Engineer: The target is a DUF465 domain-containing protein from Pseudomonas: MHIEYYSQPSEFDRQRSDSLKLRKANPRFARLADQFDDVDKRILRVESGVEKLDDTQLSALKMQRVGLQKDLSSQLRKAAGECCNCGKACSA

The starting design is an antibody Fv: VH: EVQLVESGGGLVQPGGSLRLSCAASGFTVSDYHFSWVRQAPGKGPEWVANIQPWRDYIHYVDSVKGRFTISRDNAKNSLYLQMNSLRAEDTAVYYCARINEEGFMMDYWGQGTLVTVSS VL: DIQMTQSPSSLSASVGDRVTVTCRASEFVSFRLNWYQQKPGKAPKVLIYAADKLESGVPSRFSGSGSGTDFTLTISSLQPEDFATYYCQQSGLETPTFGQGTKLEIK

Predicted starting complex, target first:
């Protein structure tokens, strides 16, 4: 069934996500994505009042998150760009 | 019974001002993040401003910075959007939306109030 | 600003069809991606939050997937009440943004 490739939320049907593919193929990307998630969760805890940080500490976490975002975005663009001329999904 | 009701929309000339209100019931506004979101005719939603419950951290979309002011009145359980120096591109239905910290999704929206800026 | 690009802009489908719509963020947003449904004259209604979590009261035929920059919304068996416009929204490092929408029409 050709529509099954993109319609089921099973683990097998997640192959279209560039970020999930790159996590499996690239340990550095996986590590940085985990760091992003950790920093992001901490910022959310602070902004929700669950954890206390002063404004300078919060600003530093936000700057770290921006840095991680830029790096991760660049890696995803590079992976996508390597496939643009081939007409196929990246990493295939 | 969560409810948000916007008011204060209307027809105004370019350069004019309007003050939108959002009355909340069924919950306490000081417990939640909020956004104003606008939707021009035939277009998708555009986030305009948000306010956080703790530190009154406020952010605006660049196109309204210096012209719009979001505020909260906890005693009246209400939110406001003061809109100054209005332009034709500000014409839209304006919604207030409550933000759930789970996923930071906009889980409740008001019915919207129409702002029309034309000469 | 993080731009959200949805594809397709519109599509036609029949009741019972399986429908997939996509959303691409211009920057990495991890799992911070929400999906909304909007019917004419109504405010948007959230369906999916955090990329793949179903909001309370939303039928299980709706599902989301993806992380990073590429996301999908799937409706497994389209119902008459599902004809609407769908928006993705990155839930914001500080400035949330919406996609331009995907209009789902009856074929």
């Amino acid at each position: 069934m050709h529509i099954e490739y993109y319609s089921q939320p099973s683990e097998f049907d997640r192959q279209r996500s560039d970020s999930l593919k790159l996590r499996k193929a690239n340990p550095r990307f996986a590590r940085l994505a985990d760091q992003f998630d950790d920093v992001d969760k901490r910022i959310l805890r602070v902004e929700s009042g669950v954890e206390k940080l002063d404004d300078t500490q919060l600003s530093a976490l936000k700057m770290q998150r921006v840095g991680l975002q830029k790096d991760l975005s660049s890696q995803l663009r590079k992976a996508a760009g390597e496939c643009c001329n081939c007409g196929k999904a990246c990493s295939a | 019974e969560v409810q948000l009701v916007e008011s204060g929309g209307g027809l105004v000339q370019p350069g004019g001002s309007l003050r939108l209100s959002c009355a909340a019931s069924g919950f306490t506004v000081s417990d939640y993040h909020f956004s104003w979101v606008r939707q021009a005719p035939g277009k998708g939603p555009e986030w305009v401003a948000n306010i956080q419950p703790w530190r009154d951290y406020i952010h605006y979309v660049d196109s309204v910075k210096g012209r719009f002011t979001i505020s909260r009145d906890n005693a009246k359980n209400s939110l406001y959007l003061q809109m100054n120096s209005l332009r034709a591109e500000d014409t839209a239905v304006y919604y207030c939306a409550r933000i759930n910290e789970e996923g930071f999704m906009m889980d409740y929206w008001g019915q919207g109030t129409l702002v029309t800026v034309s000469s | 600003d993080i731009q959200m690009t949805q594809s397709p802009s519109s599509l036609s489908a029949s009741v019972g069809d399986r429908v997939t719509v996509t959303c691409r963020a211009s920057e990495f947003v991890s799992f911070r991606l929400n999906w909304y449904q909007q019917k004419p004259g109504k405010a948007p209604k959230v369906l999916i939050y955090a990329a793949d979590k179903l909001e309370s009261g939303v039928p299980s035929r709706f599902s989301g997937s993806g992380s990073g920059t590429d996301f999908t919304l799937t409706i497994s068996s389209l119902q008459p009440e599902d004809f609407a416009t769908y928006y993705c929204q990155q839930s914001g490092l500080e400035t949330p943004t919406f996609g331009q929408g995907t209009k789902l029409e009856i074929k």

How does it sit?

Analyst: All structures and binding effects here are computed predictions rather than measurements. Numbering runs sequentially along each chain, without an antibody scheme.

The site is mostly helical. VH covers target L44, S48, G49, D55 and L58 with CDR-H2 and CDR-H3. VL lays CDR-L1 across target F36, D37, D40 and the helix bearing Q69 to R77, while CDR-L3 meets target K62 and R65. This design is the current lead until a mutant beats it.

Engineer: What does VL E27V do in CDR-L1?

Analyst: The glutamate lies against target Q69, hydrogen-bonds to S73 and forms a salt bridge with R77. The mutant is about level by the score. Valine keeps only the Q69 contact, suggesting that the polar links add little overall.

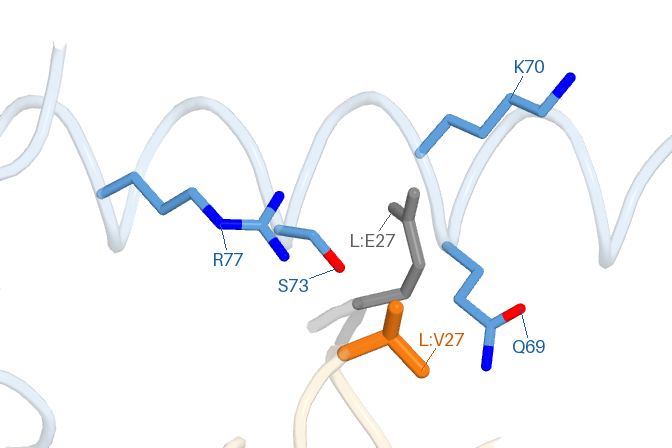
VL E27V is shown with the old side chain gray, the new one orange, and target Q69, S73 and R77 blue. Throughout, dashed lines are the polar contacts of just the one model drawn; a bond that most other predictions lack is treated as absent in the text.

Engineer: And VL E27Y, replacing that same glutamate?

Analyst: Predicted stability hardly changes. Tyrosine also touches only target Q69, so the position seems tolerant of different sizes. Glutamate stays.

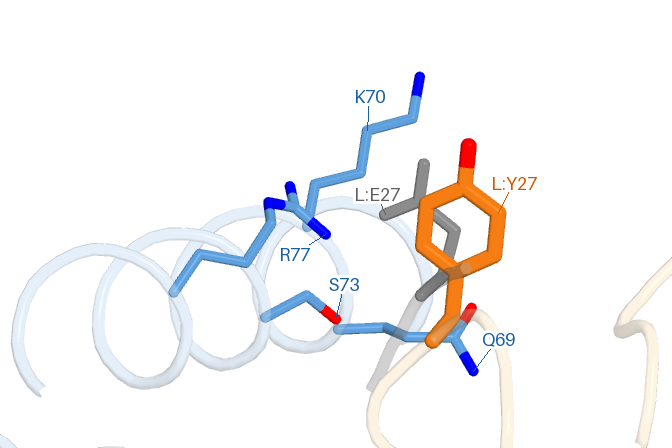
VL E27Y appears beside target Q69, S73 and R77.

Engineer: What about its neighbour, with VL F28L?

Analyst: The phenylalanine rests against target F36, L72 and S73, and its backbone hydrogen-bonds to Q69 and S73. The replacement is predicted to destabilize the complex greatly. No reliable placement emerges, but leucine may be too small to substitute for the ring.

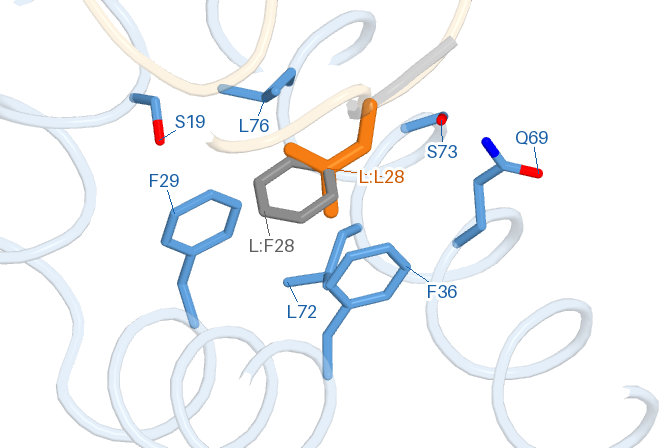
VL F28L is overlaid on the earlier pose, near target F36, L72 and S73.

Engineer: How does VH Y57R/VL L93N fare?

Analyst: The CDR-H2 tyrosine touches target L58, while the CDR-L3 leucine meets target R65 through packing and a backbone hydrogen bond. This mutant is superior by the score and becomes the current lead.

Arginine forms a salt bridge with target D55, and asparagine only grazes target R65 and Q69. VH W54 gains contact with target L58 and VL G92 a backbone hydrogen bond to target Q69, though VH R55 loses its bond to the target L53 backbone. The new charge pair plausibly helps, but neither replacement can be credited alone.

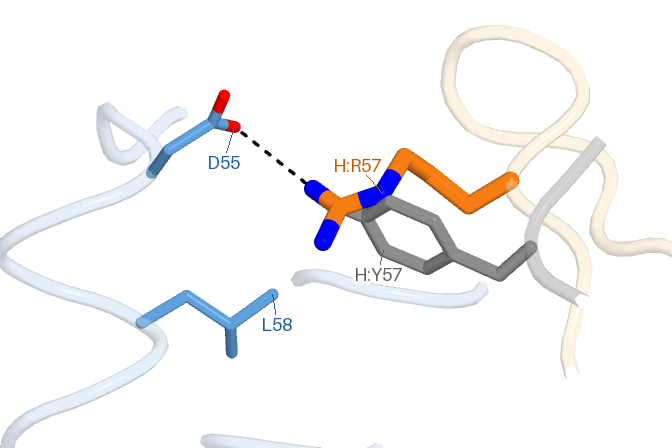
VH Y57R is drawn with target D55 and L58.

Engineer: What comes of VL E27D/S30R?

Analyst: VL E27 contacts target Q69, S73 and R77; VL S30 sits against target F36 and hydrogen-bonds to D37. By the score, the pair is far inferior. Its pose is uncertain. Arginine may crowd the serine's space, although the shorter aspartate could also matter.

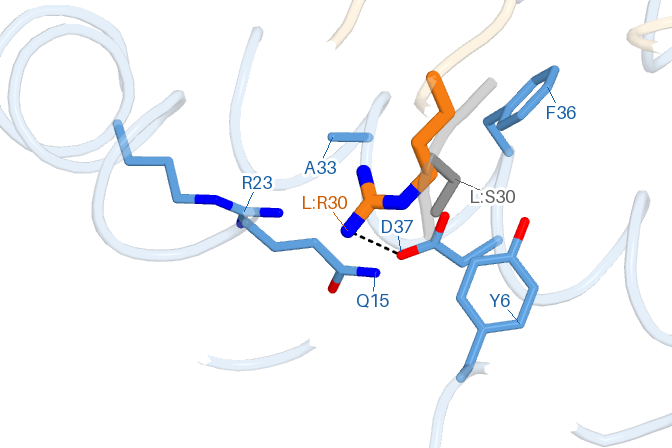
VL S30R is shown near target A33, F36 and D37.

Engineer: And VH W54N/VL E94F?

Analyst: The tryptophan touches target V46, E47, G49 and L58, with a backbone hydrogen bond to E47. The glutamate pairs with target K62, close to the like-charged E47. Strong destabilization is predicted, with no dependable pose. Lost ring packing, a lost salt bridge or both could be responsible.

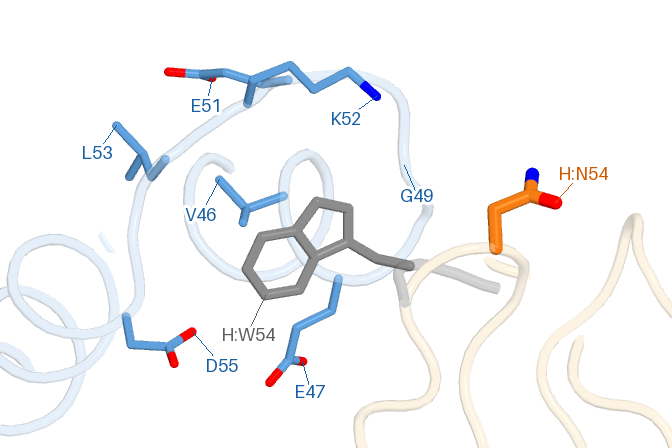
VH W54N is laid onto the earlier pose beside target V46, E47 and G49.

Engineer: What happens with VH R57K/VL E94Y?

Analyst: The old residues form salt bridges with target D55 and K62, respectively. The mutant is far inferior by the score. Lysine keeps its bridge, but tyrosine merely brushes target E47, K62 and R65. Among other shifts, VH W54 leaves target L58 and VL G92 loses its bond to target Q69. Both mutants lacking VL E94 suffer, which suggests its charge matters, though neither isolates it.

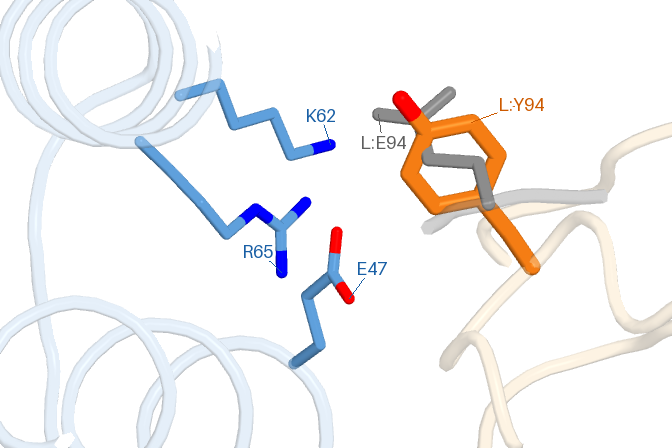
VL E94Y appears with target E47, K62 and R65, the old binder laid onto the new pose.

Engineer: How about VL F28Q?

Analyst: In the current lead, the ring nestles among target A33, F36, L72 and L76. Glutamine is predicted to destabilize the complex severely. Its contacts cannot be assigned, but a polar amide probably suits this hydrophobic patch poorly.

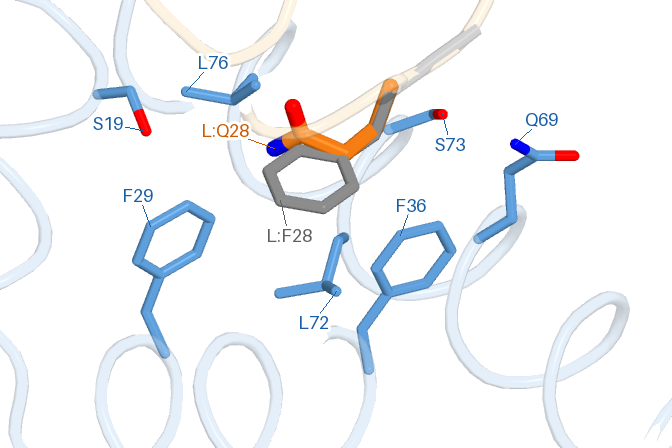
VL F28Q is superimposed on the earlier pose near target F36, L72 and L76.

Engineer: What does VL G92D do in CDR-L3?

Analyst: The glycine backbone hydrogen-bonds to target Q69. Aspartate is much inferior by the score and leaves the binding mode unresolved. A side chain may crowd the loop, or its charge may repel target D40.

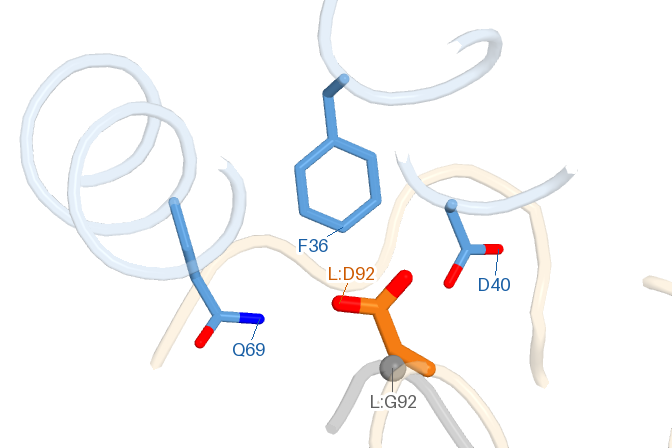
VL G92D is overlaid on the earlier pose with target F36, D40 and Q69.

Engineer: And VL S30Y by itself?

Analyst: Serine touches target F36 and hydrogen-bonds to D37. The prediction is a large destabilization, without a trustworthy pose. Together with the arginine mutant, this suggests the position needs a small side chain.

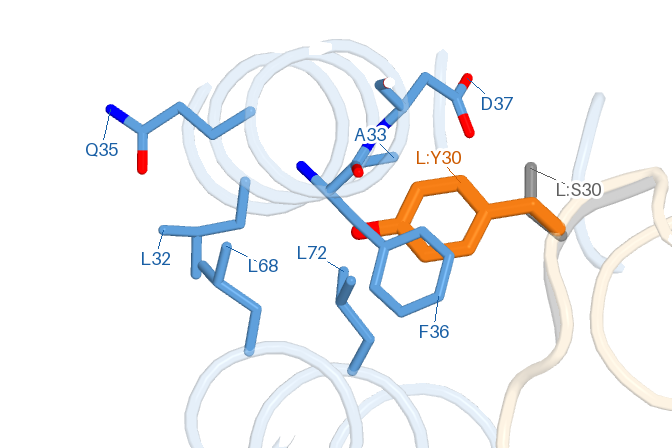
VL S30Y is placed on the earlier pose beside target A33, F36 and D37.

Engineer: Where does VH P53L/VL R32H land?

Analyst: The proline leans on target S48, and the arginine forms a salt bridge with target D40. This combination is far inferior by the score and cannot be placed reliably. Histidine, shorter and mostly neutral, probably gives up the bridge, but leucine may contribute too.

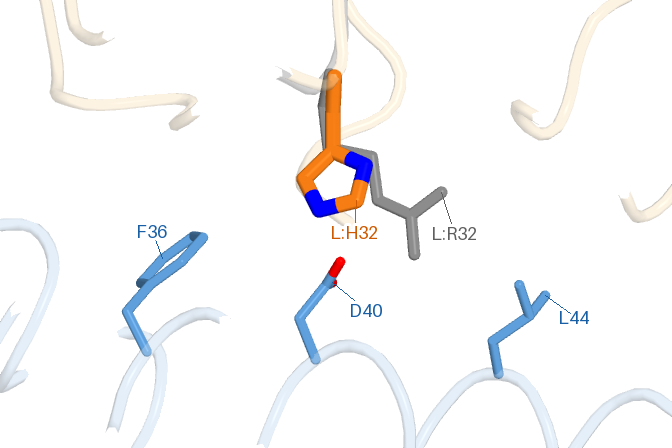
VL R32H is laid onto the earlier pose near target F36, D40 and L44.

Engineer: What about VH F104R in CDR-H3?

Analyst: The phenylalanine rests on target L44. Arginine is predicted to stabilize the complex, and it joins VH Y57R/VL L93N in the current lead.

It keeps the target L44 contact while forming a salt bridge with target D40 and a hydrogen bond to that residue's backbone. Its hydrocarbon stem apparently supplies the packing, and its charged tip seems to gain more than the nearby positive target R65 costs. Elsewhere, VH W54 trades packing on target E47 and L58 for K52, and VH R57 settles against target L58.

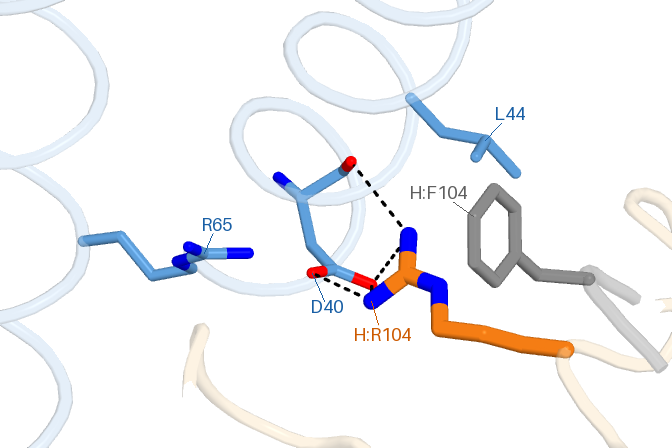
VH F104R is drawn with target D40, L44 and R65.

Engineer: How does VL F28L behave on this background?

Analyst: The ring now contacts target F29, A33, F36, L72 and S73. By the score, leucine is again far inferior. The backbone bonds to target Q69 and S73 survive, but packing shrinks to F36 and L72. That points to the ring's broad coverage as the important feature.

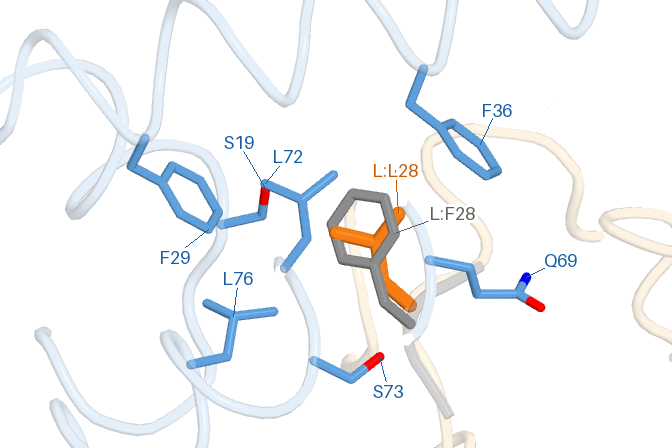
VL F28L appears among target F29, F36, L72 and S73.

Engineer: And VL F31N?

Analyst: This phenylalanine only skims target D37. Predicted stability is essentially unchanged, so the replacement is not kept. Asparagine makes no lasting contact, while VL R32 gains a salt bridge with target D37 and packing against D37 and D40. Why those gains bring no benefit is unclear.

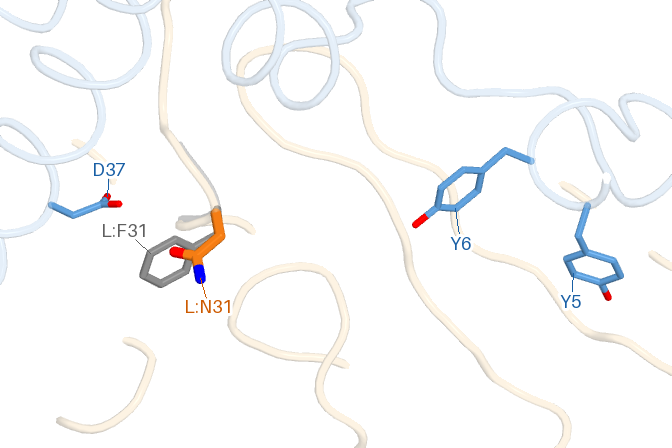
VL F31N is shown with target Y5, Y6 and D37.

Engineer: What follows from VH E101P/VL F28S?

Analyst: The glutamate touches target L44 and hydrogen-bonds to S48; the phenylalanine covers the patch around target F36 and L72. The pair is predicted to destabilize the complex sharply, and no clear pose results. Losing the ring could suffice, given the other replacements there, although proline may also distort CDR-H3.

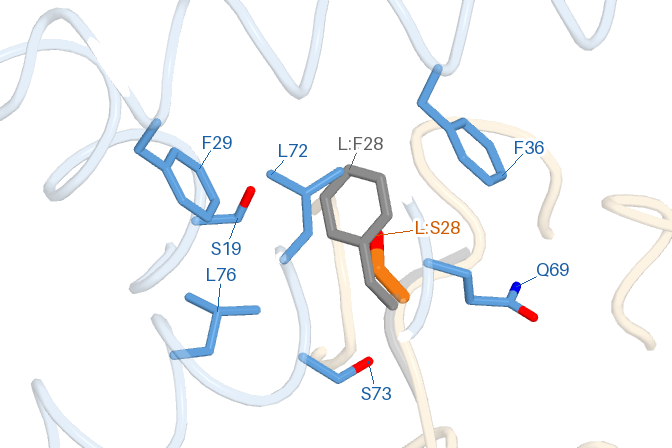
VL F28S is overlaid on the earlier pose near target F29, F36 and L72.

Engineer: How does VH P53T compare?

Analyst: Proline lies against target S48. The mutant roughly ties by the score, so proline stays. Threonine makes only glancing contact with target E47 and S48, and VH H33 loses its hydrogen bond to target S48. Proline itself therefore seems dispensable.

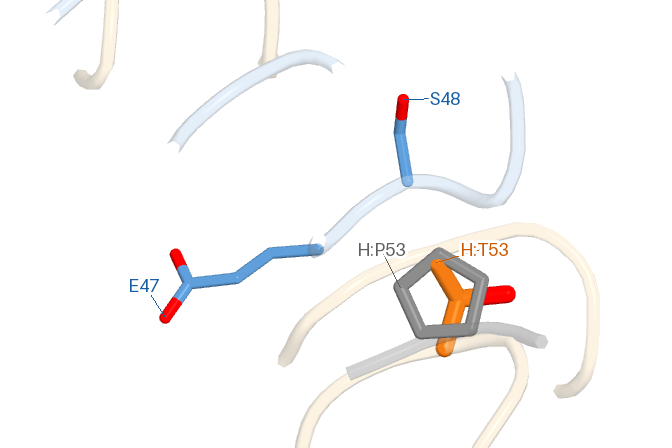
VH P53T is drawn beside target E47 and S48.

Engineer: Which design is best overall?

Analyst: The one carrying VH Y57R/F104R and VL L93N, which is far superior to the start by the score and has a confidently predicted interface: VH: EVQLVESGGGLVQPGGSLRLSCAASGFTVSDYHFSWVRQAPGKGPEWVANIQPWRDRIHYVDSVKGRFTISRDNAKNSLYLQMNSLRAEDTAVYYCARINEEGRMMDYWGQGTLVTVSS VL: DIQMTQSPSSLSASVGDRVTVTCRASEFVSFRLNWYQQKPGKAPKVLIYAADKLESGVPSRFSGSGSGTDFTLTISSLQPEDFATYYCQQSGNETPTFGQGTKLEIK

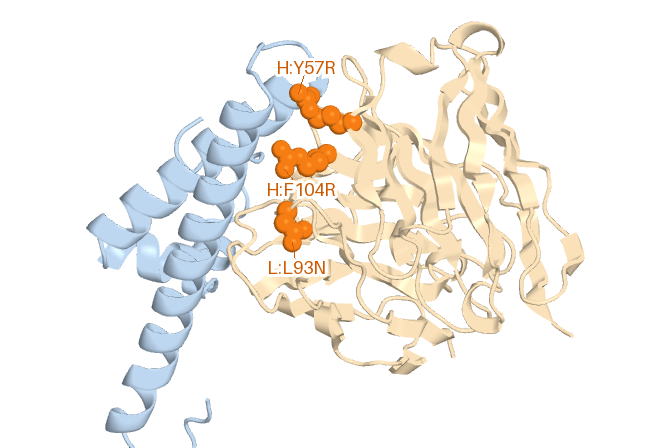
The final complex shows the target in pale blue, the binder in pale orange and the changed side chains as orange spheres.

Engineer: What does this target want from a binder?

Analyst: The predictions most clearly favor an aromatic ring at VL 28, with phenylalanine covering target F29, A33, F36 and L72. They also favor long, positive side chains at the target's aspartates: VH R104 and VL R32 at D40, and VH R55 and R57 at D55. Of those, only VH R104 is isolated by a single replacement.

Small residues are preferred at VL S30 and G92, which hydrogen-bond to target D37 and Q69. Paired replacements suggest, less firmly, keeping the VH W54 ring, VH E101 at target S48, and acidic VL E94 opposite target K62. VL 27, VL 31 and VH 53 tolerate the single replacements tried.

For predicted binding, avoid smaller or polar residues at VL 28, bulk at VL 30 and aspartate at VL 92, and be wary of breaking the salt bridges to target D40 and K62.